A binder for this glutaredoxin domain-containing protein, from unclassified Elusimicrobiota, has to deal with mixed chemistry. The site spans helices and loops where leucines and aromatic rings lie beside lysines and acidic residues. Covering greasy side chains is usually rewarded, but taking water away from their charged neighbors has a price.

The target sequence is: MKKVVIYALSTCLWCKKTKKYFEEHGVPYEALDYDKQDEKKQAEMMKEMRAAGCSGSFPFLKVGNSCIQGYDPEEFQKLLEGK

The starting binder, an antibody Fv with heavy and light chains, is: VH: QVQLVQSGAEVKKPGSSVKVSCKASGYTFIFYAYSWVRQAPGQGLEYLGIIEVFSDETNYNEKFKGRVTITADKSTSTAYMELSSLRSEDTAVYYCARVEYSDDPDEPGEFVWGQGTMVTVSS VL: DVVMTQSPLSLPVTLGQPASISCRSSQSIDDFLGLNFLYWFQQRPGQSPRRLIYEISKRASGVPDRFSGSGSGTDFTLKISRVEAEDVGVYYCMQALDYLFTFGQGTKLEIK

Backbone model:
Amino acid sequence: MKKVVIYALSTCLWCKKTKKYFEEHGVPYEALDYDKQDEKKQAEMMKEMRAAGCSGSFPFLKVGNSCIQGYDPEEFQKLLEGK
Amino acid sequence: QVQLVQSGAEVKKPGSSVKVSCKASGYTFIFYAYSWVRQAPGQGLEYLGIIEVFSDETNYNEKFKGRVTITADKSTSTAYMELSSLRSEDTAVYYCARVEYSDDPDEPGEFVWGQGTMVTVSS
Amino acid sequence: DVVMTQSPLSLPVTLGQPASISCRSSQSIDDFLGLNFLYWFQQRPGQSPRRLIYEISKRASGVPDRFSGSGSGTDFTLKISRVEAEDVGVYYCMQALDYLFTFGQGTKLEIK
Repeated sequence: MKKVVIYALSTCLWCKKTKKYFEEHGVPYEALDYDKQDEKKQAEMMKEMRAAGCSGSFPFLKVGNSCIQGYDPEEFQKLLEGK
Repeated sequence: QVQLVQSGAEVKKPGSSVKVSCKASGYTFIFYAYSWVRQAPGQGLEYLGIIEVFSDETNYNEKFKGRVTITADKSTSTAYMELSSLRSEDTAVYYCARVEYSDDPDEPGEFVWGQGTMVTVSS
Repeated sequence: DVVMTQSPLSLPVTLGQPASISCRSSQSIDDFLGLNFLYWFQQRPGQSPRRLIYEISKRASGVPDRFSGSGSGTDFTLKISRVEAEDVGVYYCMQALDYLFTFGQGTKLEIK
């Protein structure tokens, strides 16, 4: 299983649903809440998100060298199937 | 101290549009979602829709889809709701509310309501 | 679509007595993920609503402990252990699953 990293806002429903999706499917993940980081870390996160080819919105999932933007259960299911 | 201050009362003719504003203060506007709820005189609460400000994503009650538009202006920390093709049954107090889904078990989110805006639709 | 049905719609209560308001959803609103998006709001006469209870049973800040919420699945209850004069108003339940907020019809609590 490729490592899942989620950039989120601690106040957003879709971010909460995304975290819970992976929790309920037993998929380990790391999460960073953008709204709780200092300005330097926020700038690094935004730069990374844009460089990955996804838009700068949350939730943002980093999976290996690719990304998934938003709450997208179809894309999440592909990860569970080993893709 | 979180505050939501809405624009003043409006009197409108049938067939026109109304745009109600909701100015936020005391926190970082872009990290929250803002919903709109109305209450006709003597009636209960009715949900119109919501905007996630950071992403500009919206979700609307199907009953109002096509007539309601919810937007946000990040530079002025203001959310807006526009309702078109007004009818007399759209007469109501319109509320904005900041919606929070906290992940923090020690800091539960708040549902903060504006003071309401009376919109009267009459010929 | 989820329909929230409250009973009673009118609730006259003697000061100091308990009150109980029921809210039933047309389908289960329990999230299998353990997320419970059931709220209770209080609207005093002439005021905006305020949050009383979130996540079925958690009291919002500043809400007296005489208010309590309970329930699961399709059946939810708001209780006031001892009604005070300031409790007059209309009480609404709301479910918030997937940003499709649905309110109950409201229960008007009056002192008789």

All structures and binding changes here come from computer prediction, not from lab measurement. Residues are numbered sequentially along each chain, and those not labelled heavy or light are the target's. Each mutant is built on the best design so far, called the parent.

## Light Y99S

Light Y99, in CDR-L3, rests against the target's L13 and W14. Judged against the parent, light Y99S is predicted to diminish binding. The mutant cannot be placed reliably on the target, but serine is probably too small to cover this hydrophobic pair.

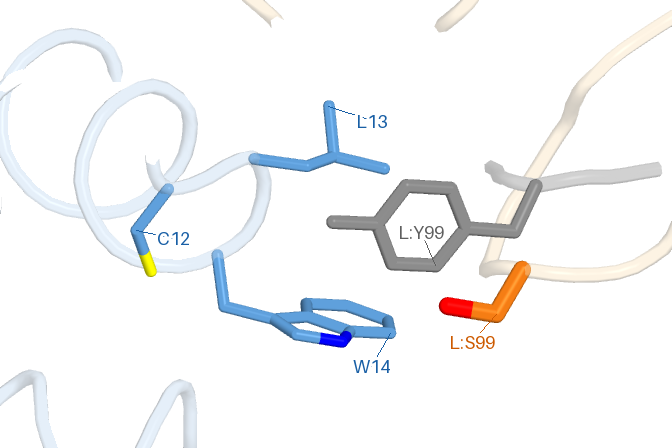
Light Y99S, with the old side chain in gray, the new one in orange, and target residues C12, L13 and W14 in blue. Dashes in these pictures mark polar contacts in a single prediction; only those that persist from model to model count as bonds in the text.

## Heavy F54Y and light D31Y

Heavy F54, in CDR-H2, lies against Y34 and F58, while light D31, in CDR-L1, grazes K17. With both changed to tyrosine, the computed call is unfavorable. The modelled arrangement is too uncertain to show whether the added hydroxyl or the lost charge matters more.

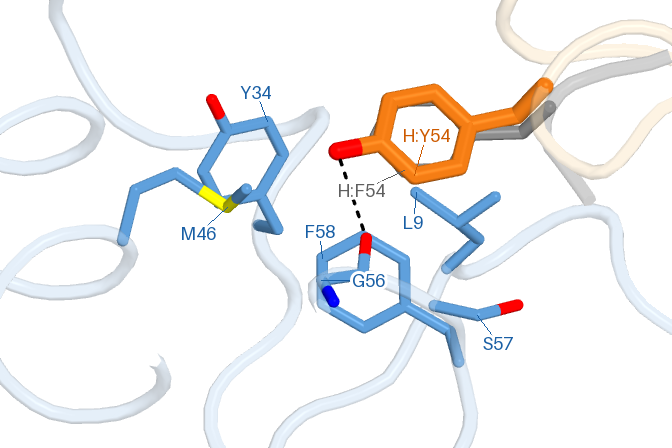
Heavy F54Y among target residues including L9, Y34, M46 and F58.

## Heavy S102G and light D31S

Heavy S102, in CDR-H3, only brushes S10 and K16, as light D31 does K17. With heavy S102G and light D31S in place, the target is predicted to be engaged about as well as before. The glycine still skims S10, and the new serine has no consistent partner. Neither original side chain seems important in this parent, which stays.

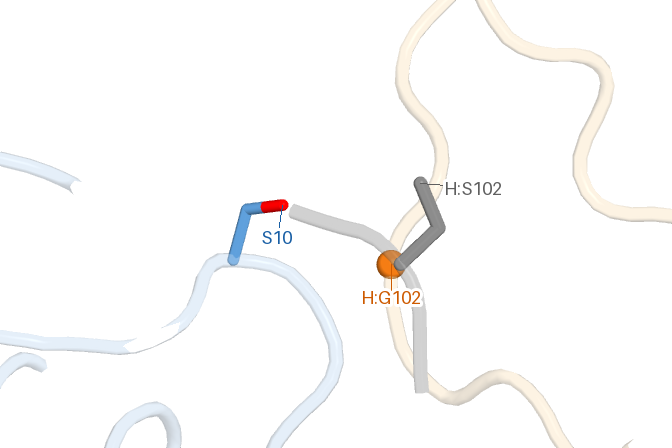
Heavy S102G beside the target's S10.

## Light Y99W

Light Y99W replaces the tyrosine on L13 and W14 with a larger aromatic. Computationally, this mutant binds less well than the parent. No trustworthy pose emerges, but since serine also falls short, the position may need a particular size and shape.

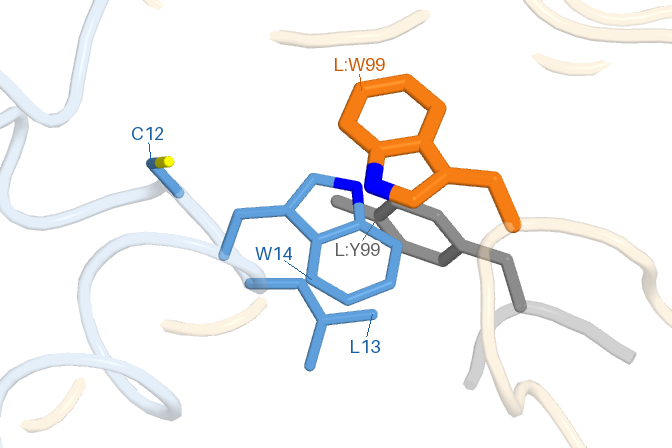
Light Y99W with the target's C12, L13 and W14.

## Heavy Y101F and light L33E

Heavy Y101F removes a hydroxyl from the CDR-H3 ring that touches L13. Light L33E puts an acid in place of the CDR-L1 leucine lying along K20 and E24. In this mutant the modelled association is stronger, and both mutations carry forward.

Heavy F101 keeps L13 and gains a backbone-to-backbone hydrogen bond with T11. Light E33 hardly reaches K20 and E24, while light L97 gains a backbone hydrogen bond to K17. A better-seated CDR-H3 is a plausible cause, though the two mutations cannot be separated.

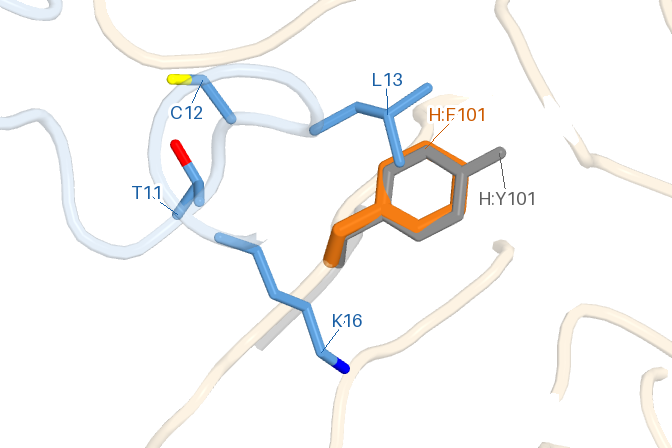
Heavy Y101F with the target's T11, C12, L13 and K16.

## Heavy F31S and heavy F54N

Heavy F31, in CDR-H1, leans on Y34 and D35 and makes a backbone hydrogen bond to T11. Heavy F54 now meets Y34, M46 and F58. Swap in serine and asparagine, respectively, and the result is a weaker predicted binder.

Heavy S31 keeps only the T11 bond. Heavy N54 touches L9 and F58 and hydrogen bonds to the F58 backbone. Both have left Y34, and new polar contacts, including a salt bridge from light D98 to K17, apparently do not make up for the rings.

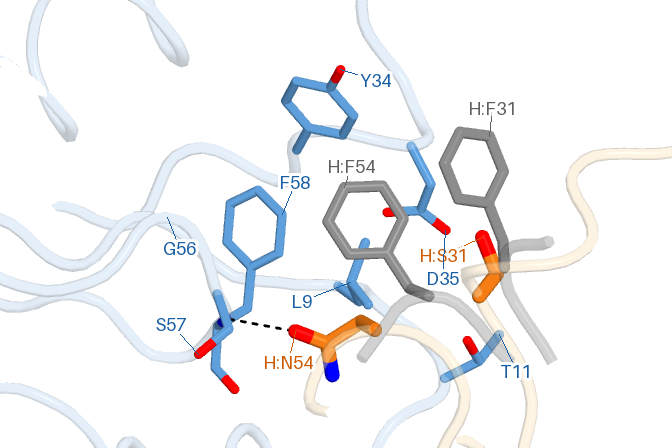
Heavy F54N and F31S with target residues including L9, T11, Y34, D35 and F58.

## Heavy F31L and light L35I

Heavy F31L replaces the ring on Y34 and D35. Light L35I reshapes a CDR-L1 side chain that sits against K16, K17 and K20. Relative to the parent, the pair reduces predicted binding.

Heavy L31 holds D35 and T11 but loses Y34. Light I35 shifts to K20, Y21 and E24, and CDR-H3 rearranges its hydrogen bonds. Both mutations preserve hydrophobicity, so shape is the likelier problem.

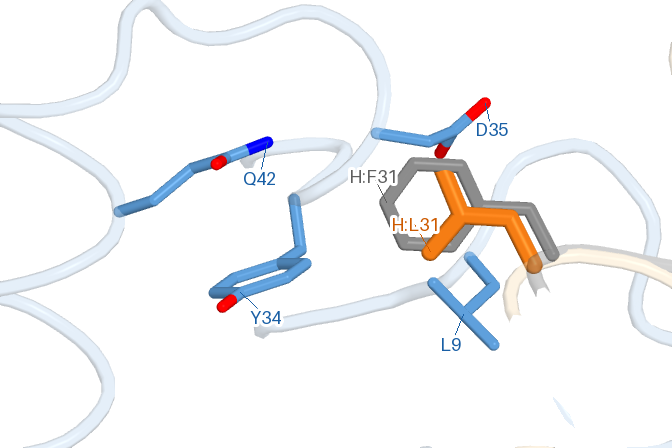
Heavy F31L with the target's L9, Y34, D35 and Q42.

## Light L35F and light Y99A

Light L35F puts a ring where leucine meets K16, K17 and K20. Light Y99A removes the tyrosine that covers L13 and W14 and, in this parent, hydrogen bonds to the L13 backbone. The computed verdict is strongly unfavorable. There is no dependable structure to inspect. Losing the tyrosine fits the earlier results, but crowding at light 35 could contribute.

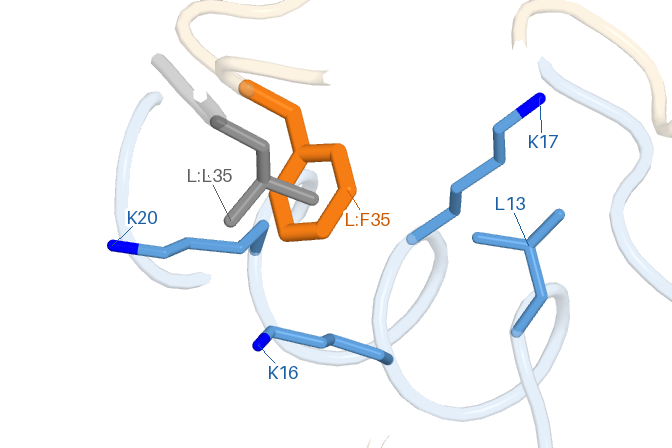
Light L35F with the target's L13, K16, K17 and K20.

## Heavy F54L and light Y99W

Heavy F54L takes the ring away from Y34, M46 and F58, while light Y99W enlarges the one on L13 and W14. With both in place, modelled engagement is far poorer than the parent's. The new contacts are unresolved. Tryptophan was already disfavored alone in the starting design, so the leucine's share is unclear.

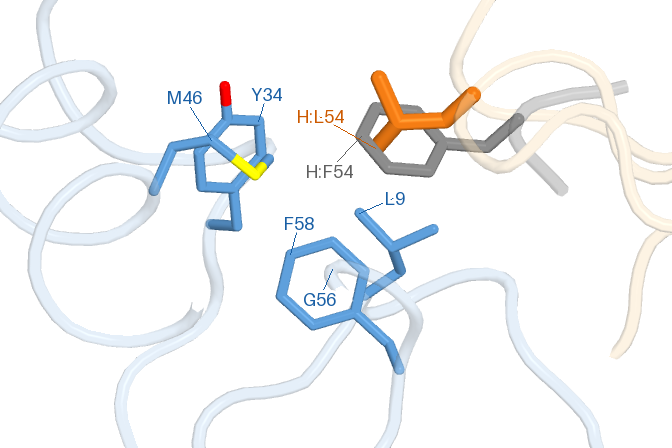
Heavy F54L among target residues including L9, Y34, M46 and F58.

## Heavy F31W

Heavy F31W enlarges the ring beside Y34 and D35. Computationally, the mutant binds comparably to the parent, which is retained. Tryptophan preserves those contacts and the T11 bond, and also reaches L9. There seems to be room for a bigger aromatic, but little reward.

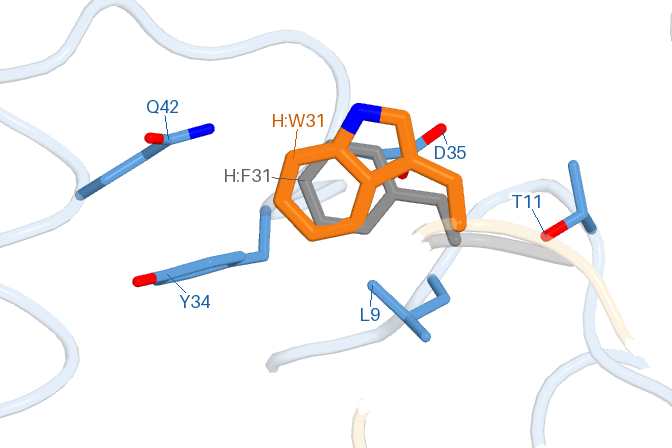
Heavy F31W with target residues including L9, T11, Y34 and D35.

## Heavy F31N and heavy F101Y

Heavy F31N trades the ring on Y34 and D35 for a small amide. Heavy F101Y restores the hydroxyl to the residue that meets L13 and T11. In this mutant, the predicted hold on the target is much weaker. No clear binding geometry emerges. Uncovering Y34 and adding back a polar group near L13 may both carry a cost.

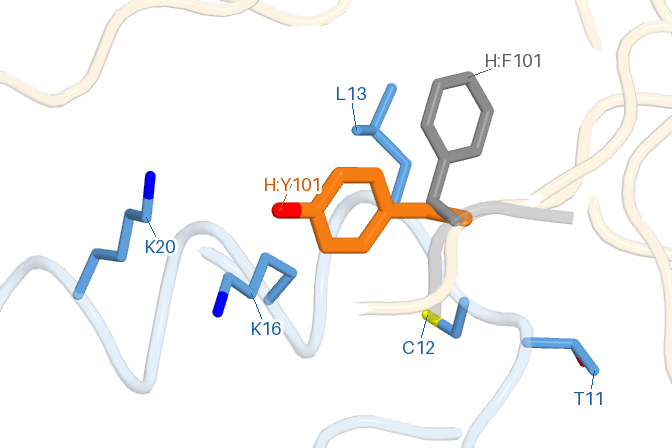
Heavy F101Y with target residues including T11, L13 and K16.

## Light Y99L

Light Y99 offers L13 and W14 a flat ring and also bonds to the L13 backbone. Put leucine there and the binder is expected to be weaker. Leucine still touches both residues, but the hydrogen bond disappears, as does the one from light L97 to K17. Taken with serine and tryptophan, this suggests that tyrosine combines the right size with a well-placed hydroxyl.

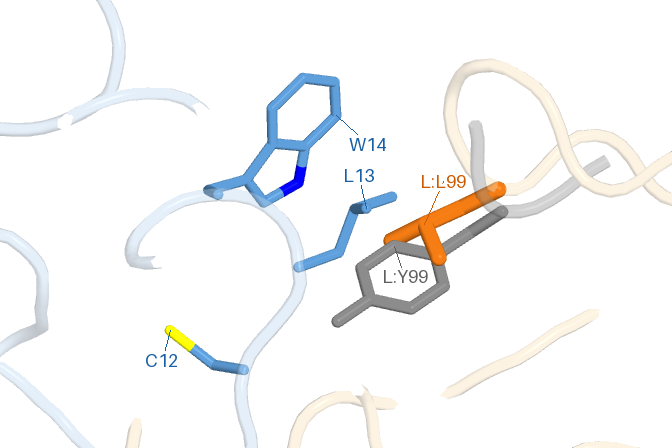
Light Y99L with the target's C12, L13 and W14.

## Heavy F31V and heavy E52R

Heavy F31V shrinks the side chain on Y34 and D35. Heavy E52R reverses a CDR-H2 charge at the fringe of C12 and W14. Measured against the parent's prediction, the pair gives poorer computed binding.

The valine touches L9 and D35 and keeps the T11 bond but misses Y34, while the arginine settles against W14. The cause could be the lost ring, or added positive charge facing a lysine-rich site.

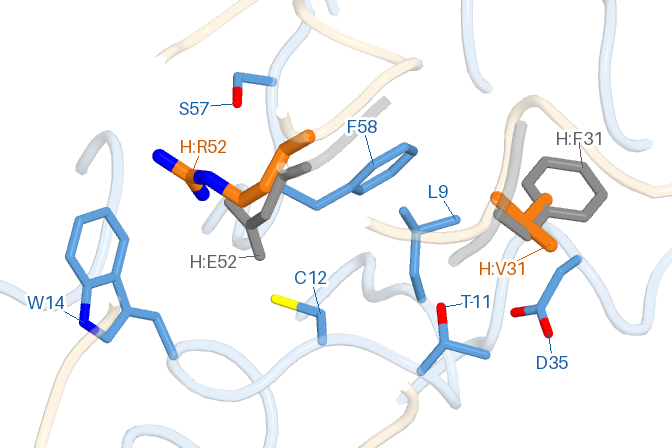
Heavy F31V and E52R with target residues including L9, T11, W14 and D35.

## Heavy F101L

Heavy F101 covers L13 and pairs its backbone with that of T11. For heavy F101L, the predicted effect on binding is unfavorable. Leucine keeps L13 and gains contact and a backbone hydrogen bond with K16, but the T11 bond goes. The phenyl ring may help position the loop.

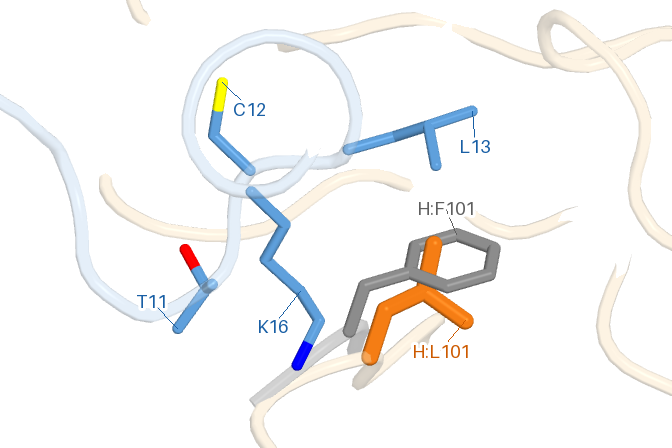
Heavy F101L with the target's T11, C12, L13 and K16.

## Light E33L and light F37Y

Light E33L returns leucine to a position where glutamate only skims K20 and E24. Light F37Y adds a hydroxyl to the CDR-L1 ring on L13 and K17. With these in place, the target is predicted to be engaged far better, and this mutant becomes the parent.

Light L33 now nestles against K17, K20 and Y21, while light Y37 retains only K17. Lysine has a long hydrocarbon stem, which may explain how a leucine suits this charged helix. Neither mutation is tested alone, however, and the contacts show no obvious role for the hydroxyl.

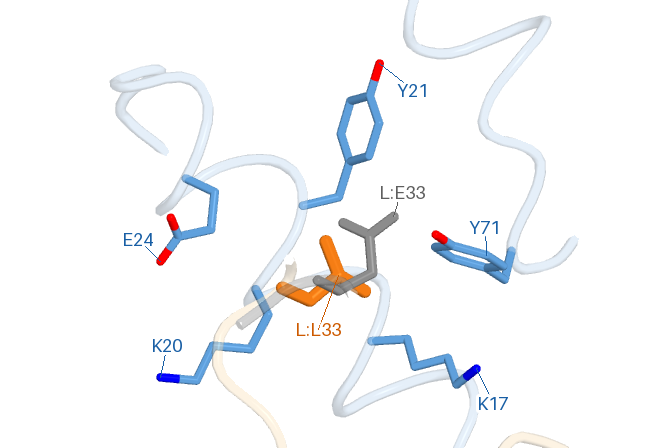
Light E33L with the target's K17, K20, Y21, E24 and Y71.

## Heavy E100S

Heavy E100, in CDR-H3, sits against T11. Swap in serine and the design ends up a far stronger predicted binder, so the mutation is kept. Serine maintains the contact, and heavy S102 now reaches T11 too. The glutamate had no salt bridge to the target, so a small neutral residue may avoid the cost of burying a charge and let the loop lie closer.

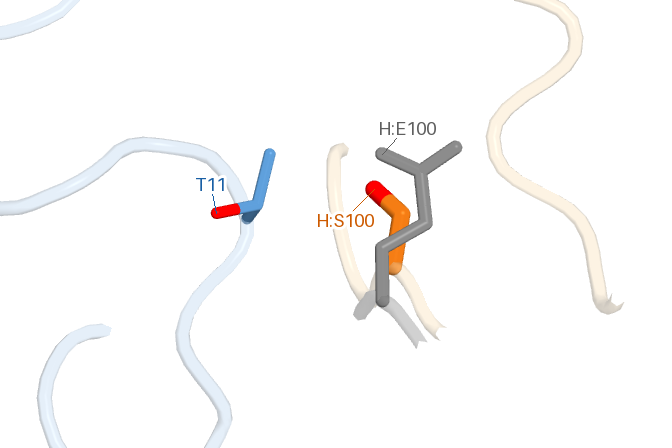
Heavy E100S beside the target's T11.

## What this target wants

The best design carries heavy E100S, heavy Y101F and light F37Y, with light 33 back at its original leucine. It is predicted to bind far better than the start, and its modelled interface is confident.

Its sequence is: VH: QVQLVQSGAEVKKPGSSVKVSCKASGYTFIFYAYSWVRQAPGQGLEYLGIIEVFSDETNYNEKFKGRVTITADKSTSTAYMELSSLRSEDTAVYYCARVSFSDDPDEPGEFVWGQGTMVTVSS VL: DVVMTQSPLSLPVTLGQPASISCRSSQSIDDFLGLNYLYWFQQRPGQSPRRLIYEISKRASGVPDRFSGSGSGTDFTLKISRVEAEDVGVYYCMQALDYLFTFGQGTKLEIK

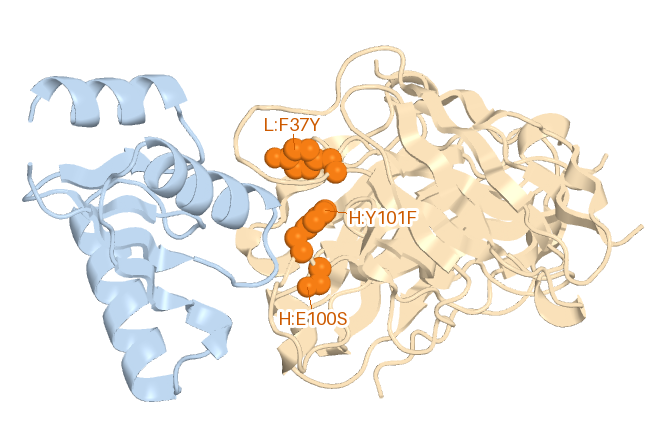
The whole final complex, with the target in pale blue, the binder in pale orange and side chains that differ from the start as orange spheres.

The predictions favor aromatic rings over the target's hydrophobic patches. Heavy F31 and F54 cover the region around L9, Y34 and F58, with tryptophan tolerated at heavy 31. Heavy F101 lies on L13, and light Y99 spans L13 and W14 while bonding to the backbone. Next to T11, heavy 100 does much better as a small, neutral serine than as glutamate.

Along the lysine-rich helix, the favored design sets light L33, L35 and Y37 against the stretch from K16 to Y21. Its acids find specific partners: heavy D103 and light E55 pair with K16, light D31 with K17, and heavy D104 with K36, although no mutant isolates the value of these salt bridges.

The clearest predicted liabilities are serine, leucine or tryptophan at light 99, leucine at heavy 101 and glutamate at heavy 100. On the less direct evidence of paired mutations, the predictions also discourage giving up the ring at heavy 31 or replacing heavy F54 or light L35.